# Editing a nanobody against a Lysobacter antidote protein

The starting design was a 119-residue nanobody modelled against a largely helical patch on a putative addiction module antidote protein from Lysobacter pythonis. No binding was measured: every structure and outcome here came from computational prediction.

Target sequence: MAGAFETDDSGFITRAKDLTQSGQAIADFMAGVFETNDSGFITRALGVVTRAKGMTRIAHETGLSQEQLCSSFNEDGNPTLRTMRVVMKALGIELTAKTAATH

Starting nanobody: QVKLQESGGGLVQPGESLTLSCAVSVRISDLSLIGWYRQAPGKQREMVASIFSTGMIYYLDSVKGRFTVSRDNTKNTVKLQMNSLKPEDTAIYYCNAFLLRGGSGYHYWGQGTQVTVSS

Predicted starting complex, target first:
Amino acid sequence: MAGAFETDDSGFITRAKDLTQSGQAIADFMAGVFETNDSGFITRALGVVTRAKGMTRIAHETGLSQEQLCSSFNEDGNPTLRTMRVVMKALGIELTAKTAATH
Amino acid sequence: QVKLQESGGGLVQPGESLTLSCAVSVRISDLSLIGWYRQAPGKQREMVASIFSTGMIYYLDSVKGRFTVSRDNTKNTVKLQMNSLKPEDTAIYYCNAFLLRGGSGYHYWGQGTQVTVSS
Repeated sequence: MAGAFETDDSGFITRAKDLTQSGQAIADFMAGVFETNDSGFITRALGVVTRAKGMTRIAHETGLSQEQLCSSFNEDGNPTLRTMRVVMKALGIELTAKTAATH
Repeated sequence: QVKLQESGGGLVQPGESLTLSCAVSVRISDLSLIGWYRQAPGKQREMVASIFSTGMIYYLDSVKGRFTVSRDNTKNTVKLQMNSLKPEDTAIYYCNAFLLRGGSGYHYWGQGTQVTVSS
């Protein structure tokens, strides 16, 4: 099956070349993740993307240590907005807003 | 345009199981997310279980361990296995797809299928 999934330590099935091949792939994934409105899931997903892009590279680009990235971007992490912003910028994605659905 | 058609809802007793199925008109691999929402009377619609473009899966806390979402890219179907059903799982369940088009995100919805767990 073309959609067969292999999970890693986070239950995330990663096709590393998909995430590393384009910023659009990261944006497509994260756009869906943001629809959860679940902060723990969002931080965990950002952790997965950060690991796929290279923890050392992202740490260097953001000025954060690898330890800070790991602690901020797991299910229990609570990064500051500034930390979210600089990491997302390093991943090539931006924050945006939309109206909430109404009845 | 993405078309979604649910099936498999019904009336069951607490503790029983149901399998919901959703036929999808486009390649599931092209979607940012595919999955299931539910809406109970008087409550806001909530995401229950979804599969993302990377294969990562989300579950609502109250269904984790009881519900399993899966997809079959060859048949273009998504399934929700619902085990150990409880009265609070009673709702209309909607298949949902989400993707970016031209930088904007769009949700597509099925018609919904009723799941009723009688006490």

Numbering runs sequentially along each chain and follows no antibody scheme. The binder's CDR2 covered a hydrophobic surface, with F52, T54, M56 and Y58 spread over target residues that included F12, L19, F29 and F41. Its CDR3 lay along the target helix carrying D28, A31, G32 and E35, using F98, L100 and H107. Binder residues S32 and L33 in CDR1, and M47 in the framework, met the same stretch. Each trial was compared with the parent, the best design up to that point.

## Trial 1: R101I

The binder's R101, in CDR3, had no steady contact with the target. With isoleucine there, the design was predicted to bind far worse. I101 made no steady contact either, yet the nanobody took a different pose. The contacts did not explain this, though arginine may have influenced the loop's shape or its attraction to an acidic surface.

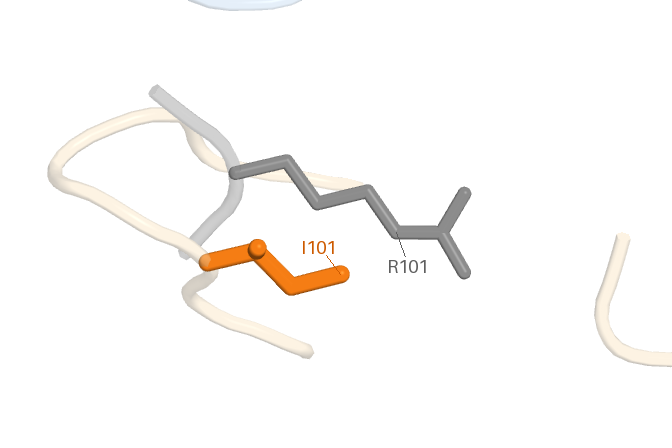
R101I, with the old binder laid onto the new pose and no target residue near enough to draw; close-ups show old side chains in gray, new ones in orange and target residues in blue. Only one of the repeated predictions is pictured each time, with dashes for its possible hydrogen bonds; the text counts only contacts that most of the models share.

## Trial 2: I51N

I51, in the binder's CDR2, also lacked a steady target contact. The asparagine variant ranked far worse and could not be placed with confidence. This position usually faces a nanobody's core, so a polar amide may have unsettled the base of the loop.

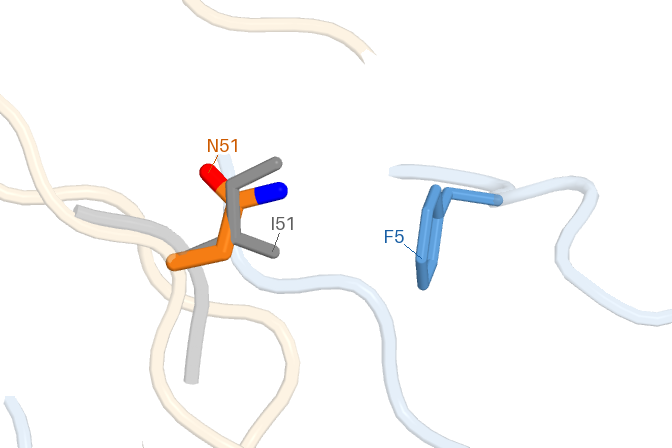
I51N near target F5, with the variant laid onto the parent's pose.

## Trial 3: S32F, G55P, F98W and L100F

The binder's S32 hydrogen-bonded to the backbone of target D28, while G55 had no steady partner. F98 rested on the target's A31, G32 and E35, and L100 on its A27, D28 and A31. Together the edits ranked far worse, with no reliable pose. Larger aromatics may have crowded the helix, or proline distorted CDR2, but the effects could not be separated.

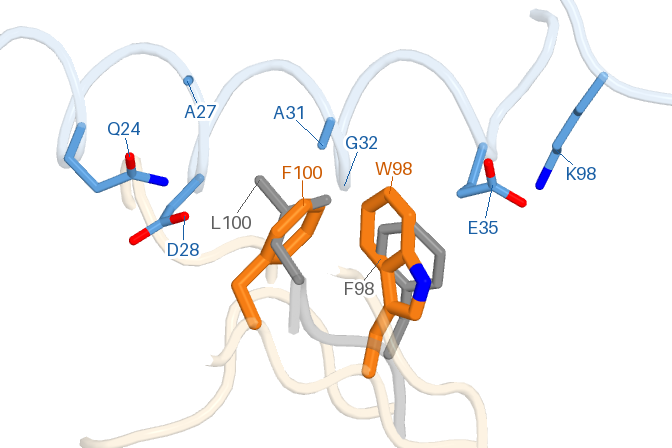
L100F and F98W laid onto the parent's pose, beside target A27, D28, A31, G32 and E35.

## Trial 4: G55I, Y58F, F98I and L100T

This set changed the binder's G55, which had no steady contact, and Y58, which lay against target T36, D38 and F41. It also replaced F98 and L100 on the helix around target A31. Predicted binding was far worse, and the placement was again uncertain. Glycine permits turns that branched residues resist, making G55I one suspect among the four.

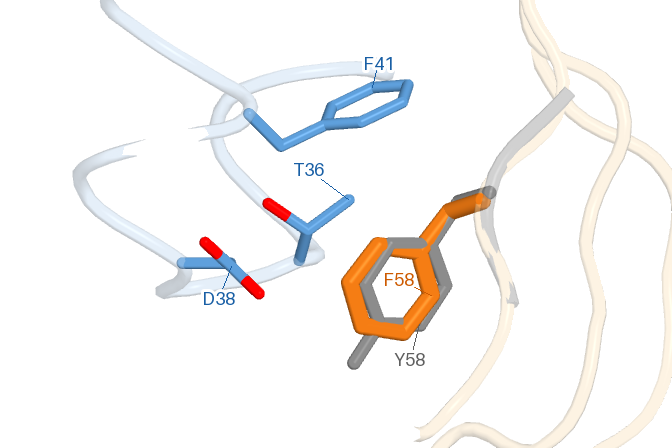
Y58F laid onto the parent's pose, with target T36, D38 and F41.

## Trial 5: T54M, M56V, Y58R and L100W

The binder's T54 touched target F12, L19 and F29, and M56 touched F29, F41, R44 and A45. Y58 sat by target D38 and F41, and L100 by D28 and A31. The combination ranked far worse.

The pose shifted, taking M54 to target F5, V56 to I13 and F29, and W100 to A31 and T96. R58 formed a salt bridge with target D38, but the binder's M47 lost its hold. The new charge pair apparently could not compensate for the rearranged packing.

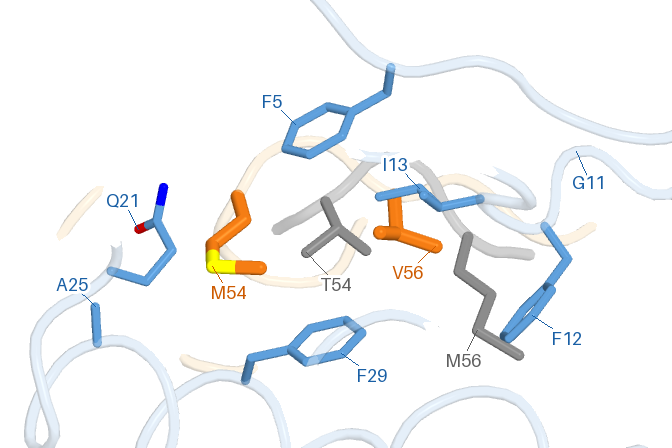
M56V and T54M, with target F5, F12, I13 and F29.

## Trial 6: L100A

Here the binder's L100, against target A27, D28 and A31, was shortened on its own. The design was predicted to bind better and became the parent.

A100 touched only target D28, and the nanobody shifted. Its T54 gained a backbone hydrogen bond to target R15 and contact with A16, while M56 reached V48. In exchange, S32 lost its hydrogen bond, T54 left target L19, and M56 left F29. Removing bulk from CDR3 probably let CDR2 settle more favorably.

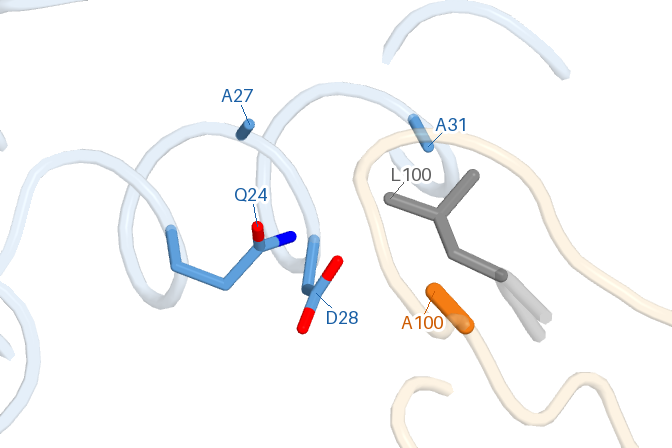
L100A, with target Q24, A27, D28 and A31.

## Trial 7: F98R

The binder's F98 still covered target A31, G32 and E35. Arginine in its place ranked worse, so phenylalanine stayed. R98 formed a salt bridge with target E35 but came close to the target's positively charged K98. The pose moved, and binder T54 lost its bond to target R15. In this setting, repulsion and lost packing may have outweighed the salt bridge.

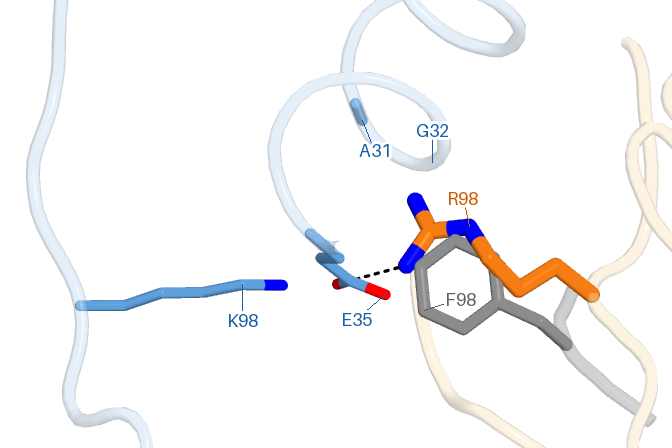
F98R, with target A31, G32, E35 and K98.

## Trial 8: T54S, G55P, F98D and G103A

In the parent, T54 bonded to target R15 and touched A16 and F29, G55 grazed F12 and R15, and F98 lay beside E35. The backbone of binder G103 hydrogen-bonded to target D28. This variant was predicted to bind far worse and had no dependable pose. Aspartate near target E35 could have been repelled, and replacing the glycines could have strained both loops.

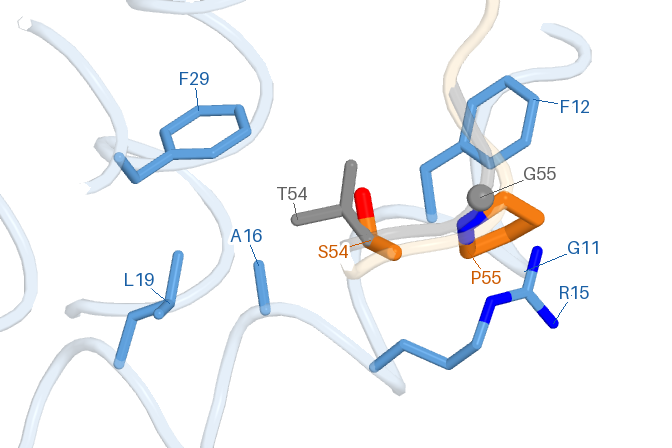
T54S and G55P laid onto the parent's pose, near target F12, R15, A16, L19 and F29.

## Trial 9: F52W, I57V, A100D and G103A

The binder's F52 contacted target F29, G32, V33, T36 and F41, whereas I57 only brushed F41. A100 and G103 both met target D28. The edited design ranked far worse, without a trustworthy placement. An aspartate facing target D28 was a plausible liability, as was a bulkier ring at 52, but neither was tested alone.

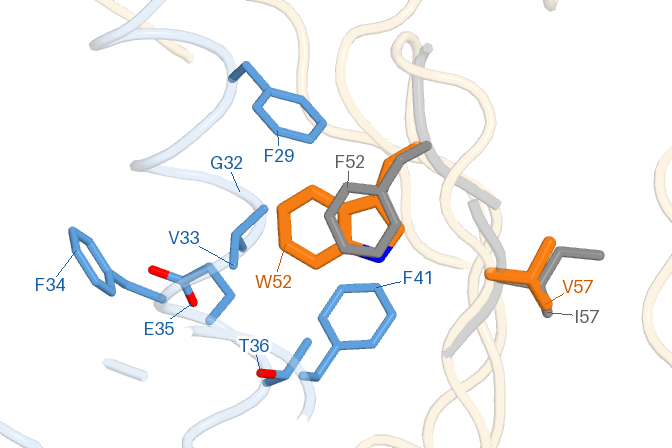
F52W and I57V laid onto the parent's pose, with target F29, G32, V33, T36 and F41.

## Trial 10: T54I

The binder's T54 lay against target A16 and F29, with its backbone bonded to R15. Isoleucine ranked better and was carried forward alongside L100A.

I54 kept those interactions and added packing against target R15 and L19, although binder F52 lost touch with F29. Isoleucine retains threonine's branching while replacing its hydroxyl with hydrocarbon. That likely suited this greasy site, where the hydrogen bond needed only the backbone.

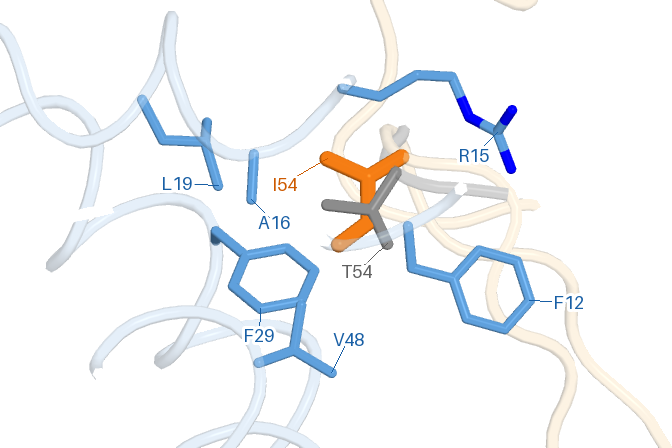
T54I, with target F12, R15, A16, L19, F29 and V48.

## Trial 11: M56F, F98R, L99R and A100T

The binder's M56 now nestled among target F12, F41, R44, A45 and V48. F98 lay on the helix at target G32, A100 touched D28, and L99 had no steady partner. The result was far worse predicted binding.

F56 and T100 kept their predecessors' partners, and R99 found none. R98 made a salt bridge with target E35 and a hydrogen bond to the D28 backbone, while binder M47 lost contact with E35. These modest changes did not account for so large a drop.

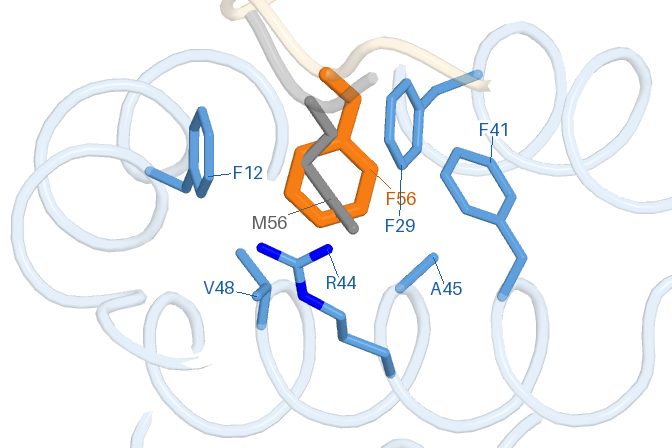
M56F among target F12, F29, F41, R44, A45 and V48.

## Trial 12: S53Y, Y58L, G102D and G103P

The binder's S53 skimmed target F29, and Y58 rested on T36, D38 and F41. Its G102 and G103 were by now only in light contact with target Q24 and D28. This group ranked far worse.

In a shifted pose, Y53 reached target R15 and L19, L58 kept the same neighbors, and binder R101 paired with target D28. However, D102 and P103 made no steady contact, and binder M47 came away. An acid and a rigid proline may have suited the CDR3 tip poorly.

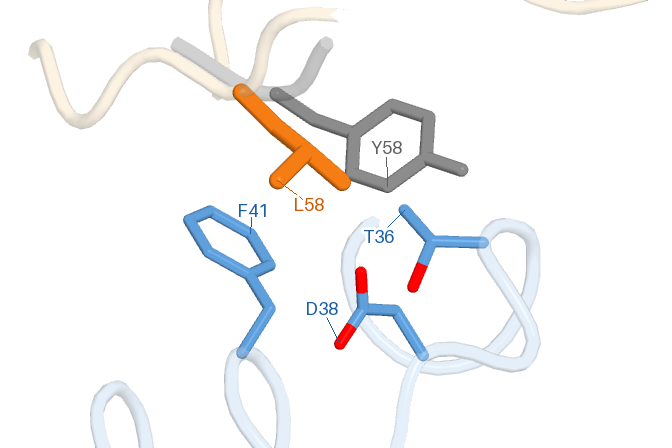
Y58L, with target T36, D38 and F41.

## Trial 13: F52W, G55N, Y58F and G102S

Binder residues F52 and Y58 flanked target T36 and F41. G55 grazed target F12 and R15, and G102 grazed Q24 and D28. With all four replaced, the nanobody was predicted to bind far worse.

W52 added target F29 and N55 bonded to the D8 backbone, while F58 and S102 kept similar contacts. The pose shifted, and I54 lost its bond to target R15. The new contacts may have come at the cost of CDR2's seating.

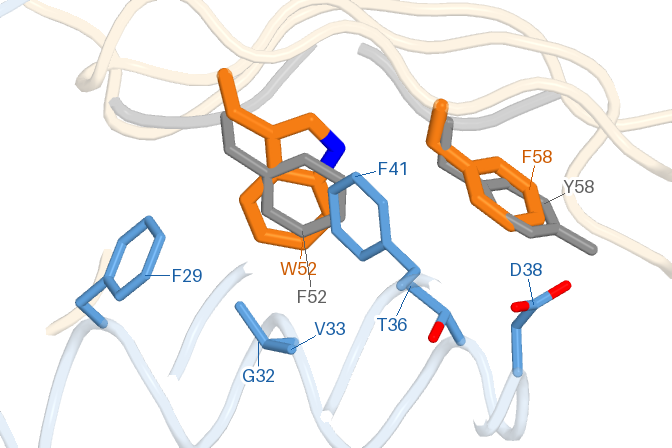
F52W and Y58F, with target F29, G32, V33, T36, D38 and F41.

## Trial 14: A100V

The binder's A100 touched only target D28. Valine ranked about the same, and the parent kept alanine. V100 also touched D28, and binder F52 regained target F29. The site seemed to have room for a small branched side chain without rewarding it.

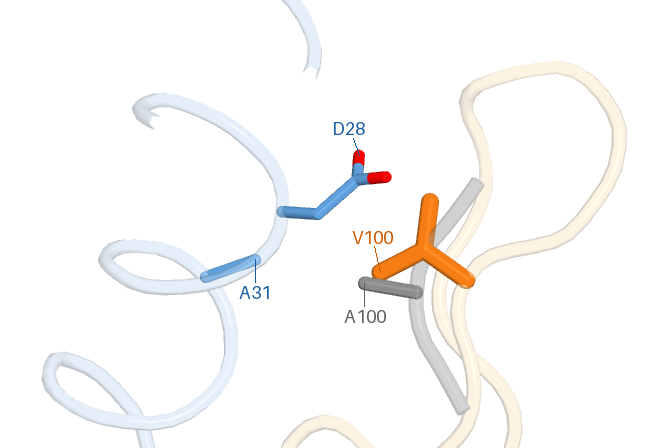
A100V, with target D28 and A31.

## Trial 15: F52L, G55Q, F98V and G103A

The binder's F52 and F98 both lay on target G32 and nearby residues, while G55 brushed F12 and R15, and G103 brushed Q24 and D28. The variant ranked far worse.

The pose shifted, bringing L52 to target F12, R15 and F29, V98 to D28, and Q55 just within reach of R44. Binder A100 and A103 lost touch with the target. Shrinking both aromatics may have let the nanobody slide, though the glycine edits could also have contributed.

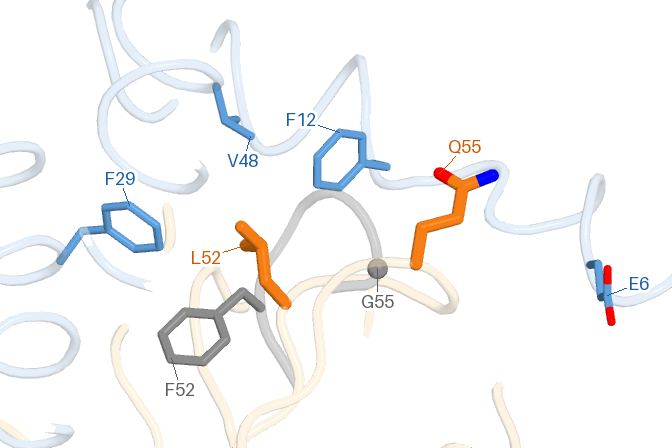
F52L and G55Q near target E6, F12, F29 and V48, with the old binder laid onto the new pose.

## Trial 16: L33S, F52T, F98R and G105A

The binder's L33 touched target G32, F52 covered G32, V33, T36 and F41, and F98 covered A31, G32 and E35. G105 had no steady contact. This combination was predicted to bind better, and all four edits were kept.

T52 packed against target F29 and F41, while S33 and A105 had no steady partners. R98 touched target G32, bonded to the D28 backbone and formed a salt bridge with E35. Binder H107 stopped packing on E35 but kept its hydrogen bond. Since F98R had ranked worse alone in an earlier parent and far worse in another combination, its value probably depended on its surroundings. Smaller neighbors at 33 and 52 may have made room, but no edit could be credited individually.

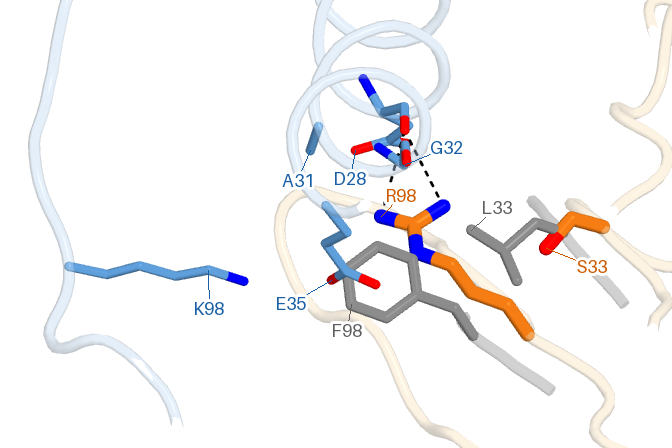
F98R and L33S, with target D28, A31, G32, E35 and K98.

## The final design

The trial 16 design was the best overall, carrying L33S, F52T, T54I, F98R, L100A and G105A. It ranked far better than the start, and its interface was predicted with confidence.

Final nanobody: QVKLQESGGGLVQPGESLTLSCAVSVRISDLSSIGWYRQAPGKQREMVASITSIGMIYYLDSVKGRFTVSRDNTKNTVKLQMNSLKPEDTAIYYCNARLARGGSAYHYWGQGTQVTVSS

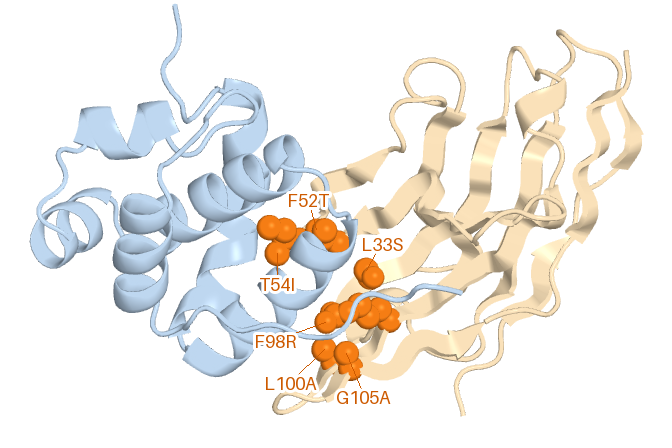
The whole final complex, with the target pale blue, the binder pale orange and side chains that differ from the start as orange spheres.

## What this target wants from a binder

The predictions favored hydrophobic CDR2 side chains on the target's aromatic patch. Binder I54 lay against target A16, L19 and F29, with its backbone bonded to R15. M56 fitted among target F12, F41, R44, A45 and V48, and Y58 covered T36, D38 and F41, while a small threonine sufficed at 52. The framework added M47 on target T36 and a hydrogen bond from Q44 to the backbone of target T102, though binder D61 remained near the like-charged target D38.

Along the acidic helix, the predictions favored alanine or valine at binder position 100, with G103 bonding to target D28 and H107 to E35. Arginine at 98 complemented this surface, but ranked better only in a design that also had smaller residues at 33 and 52.

The clearest edits to avoid were I51N and R101I, each predicted to be very costly despite the absence of steady target contacts. Replacing G55 or G103, or putting acids into CDR3 near target D28 and E35, always accompanied far worse rankings. Those edits came only in groups, so they are weaker warnings.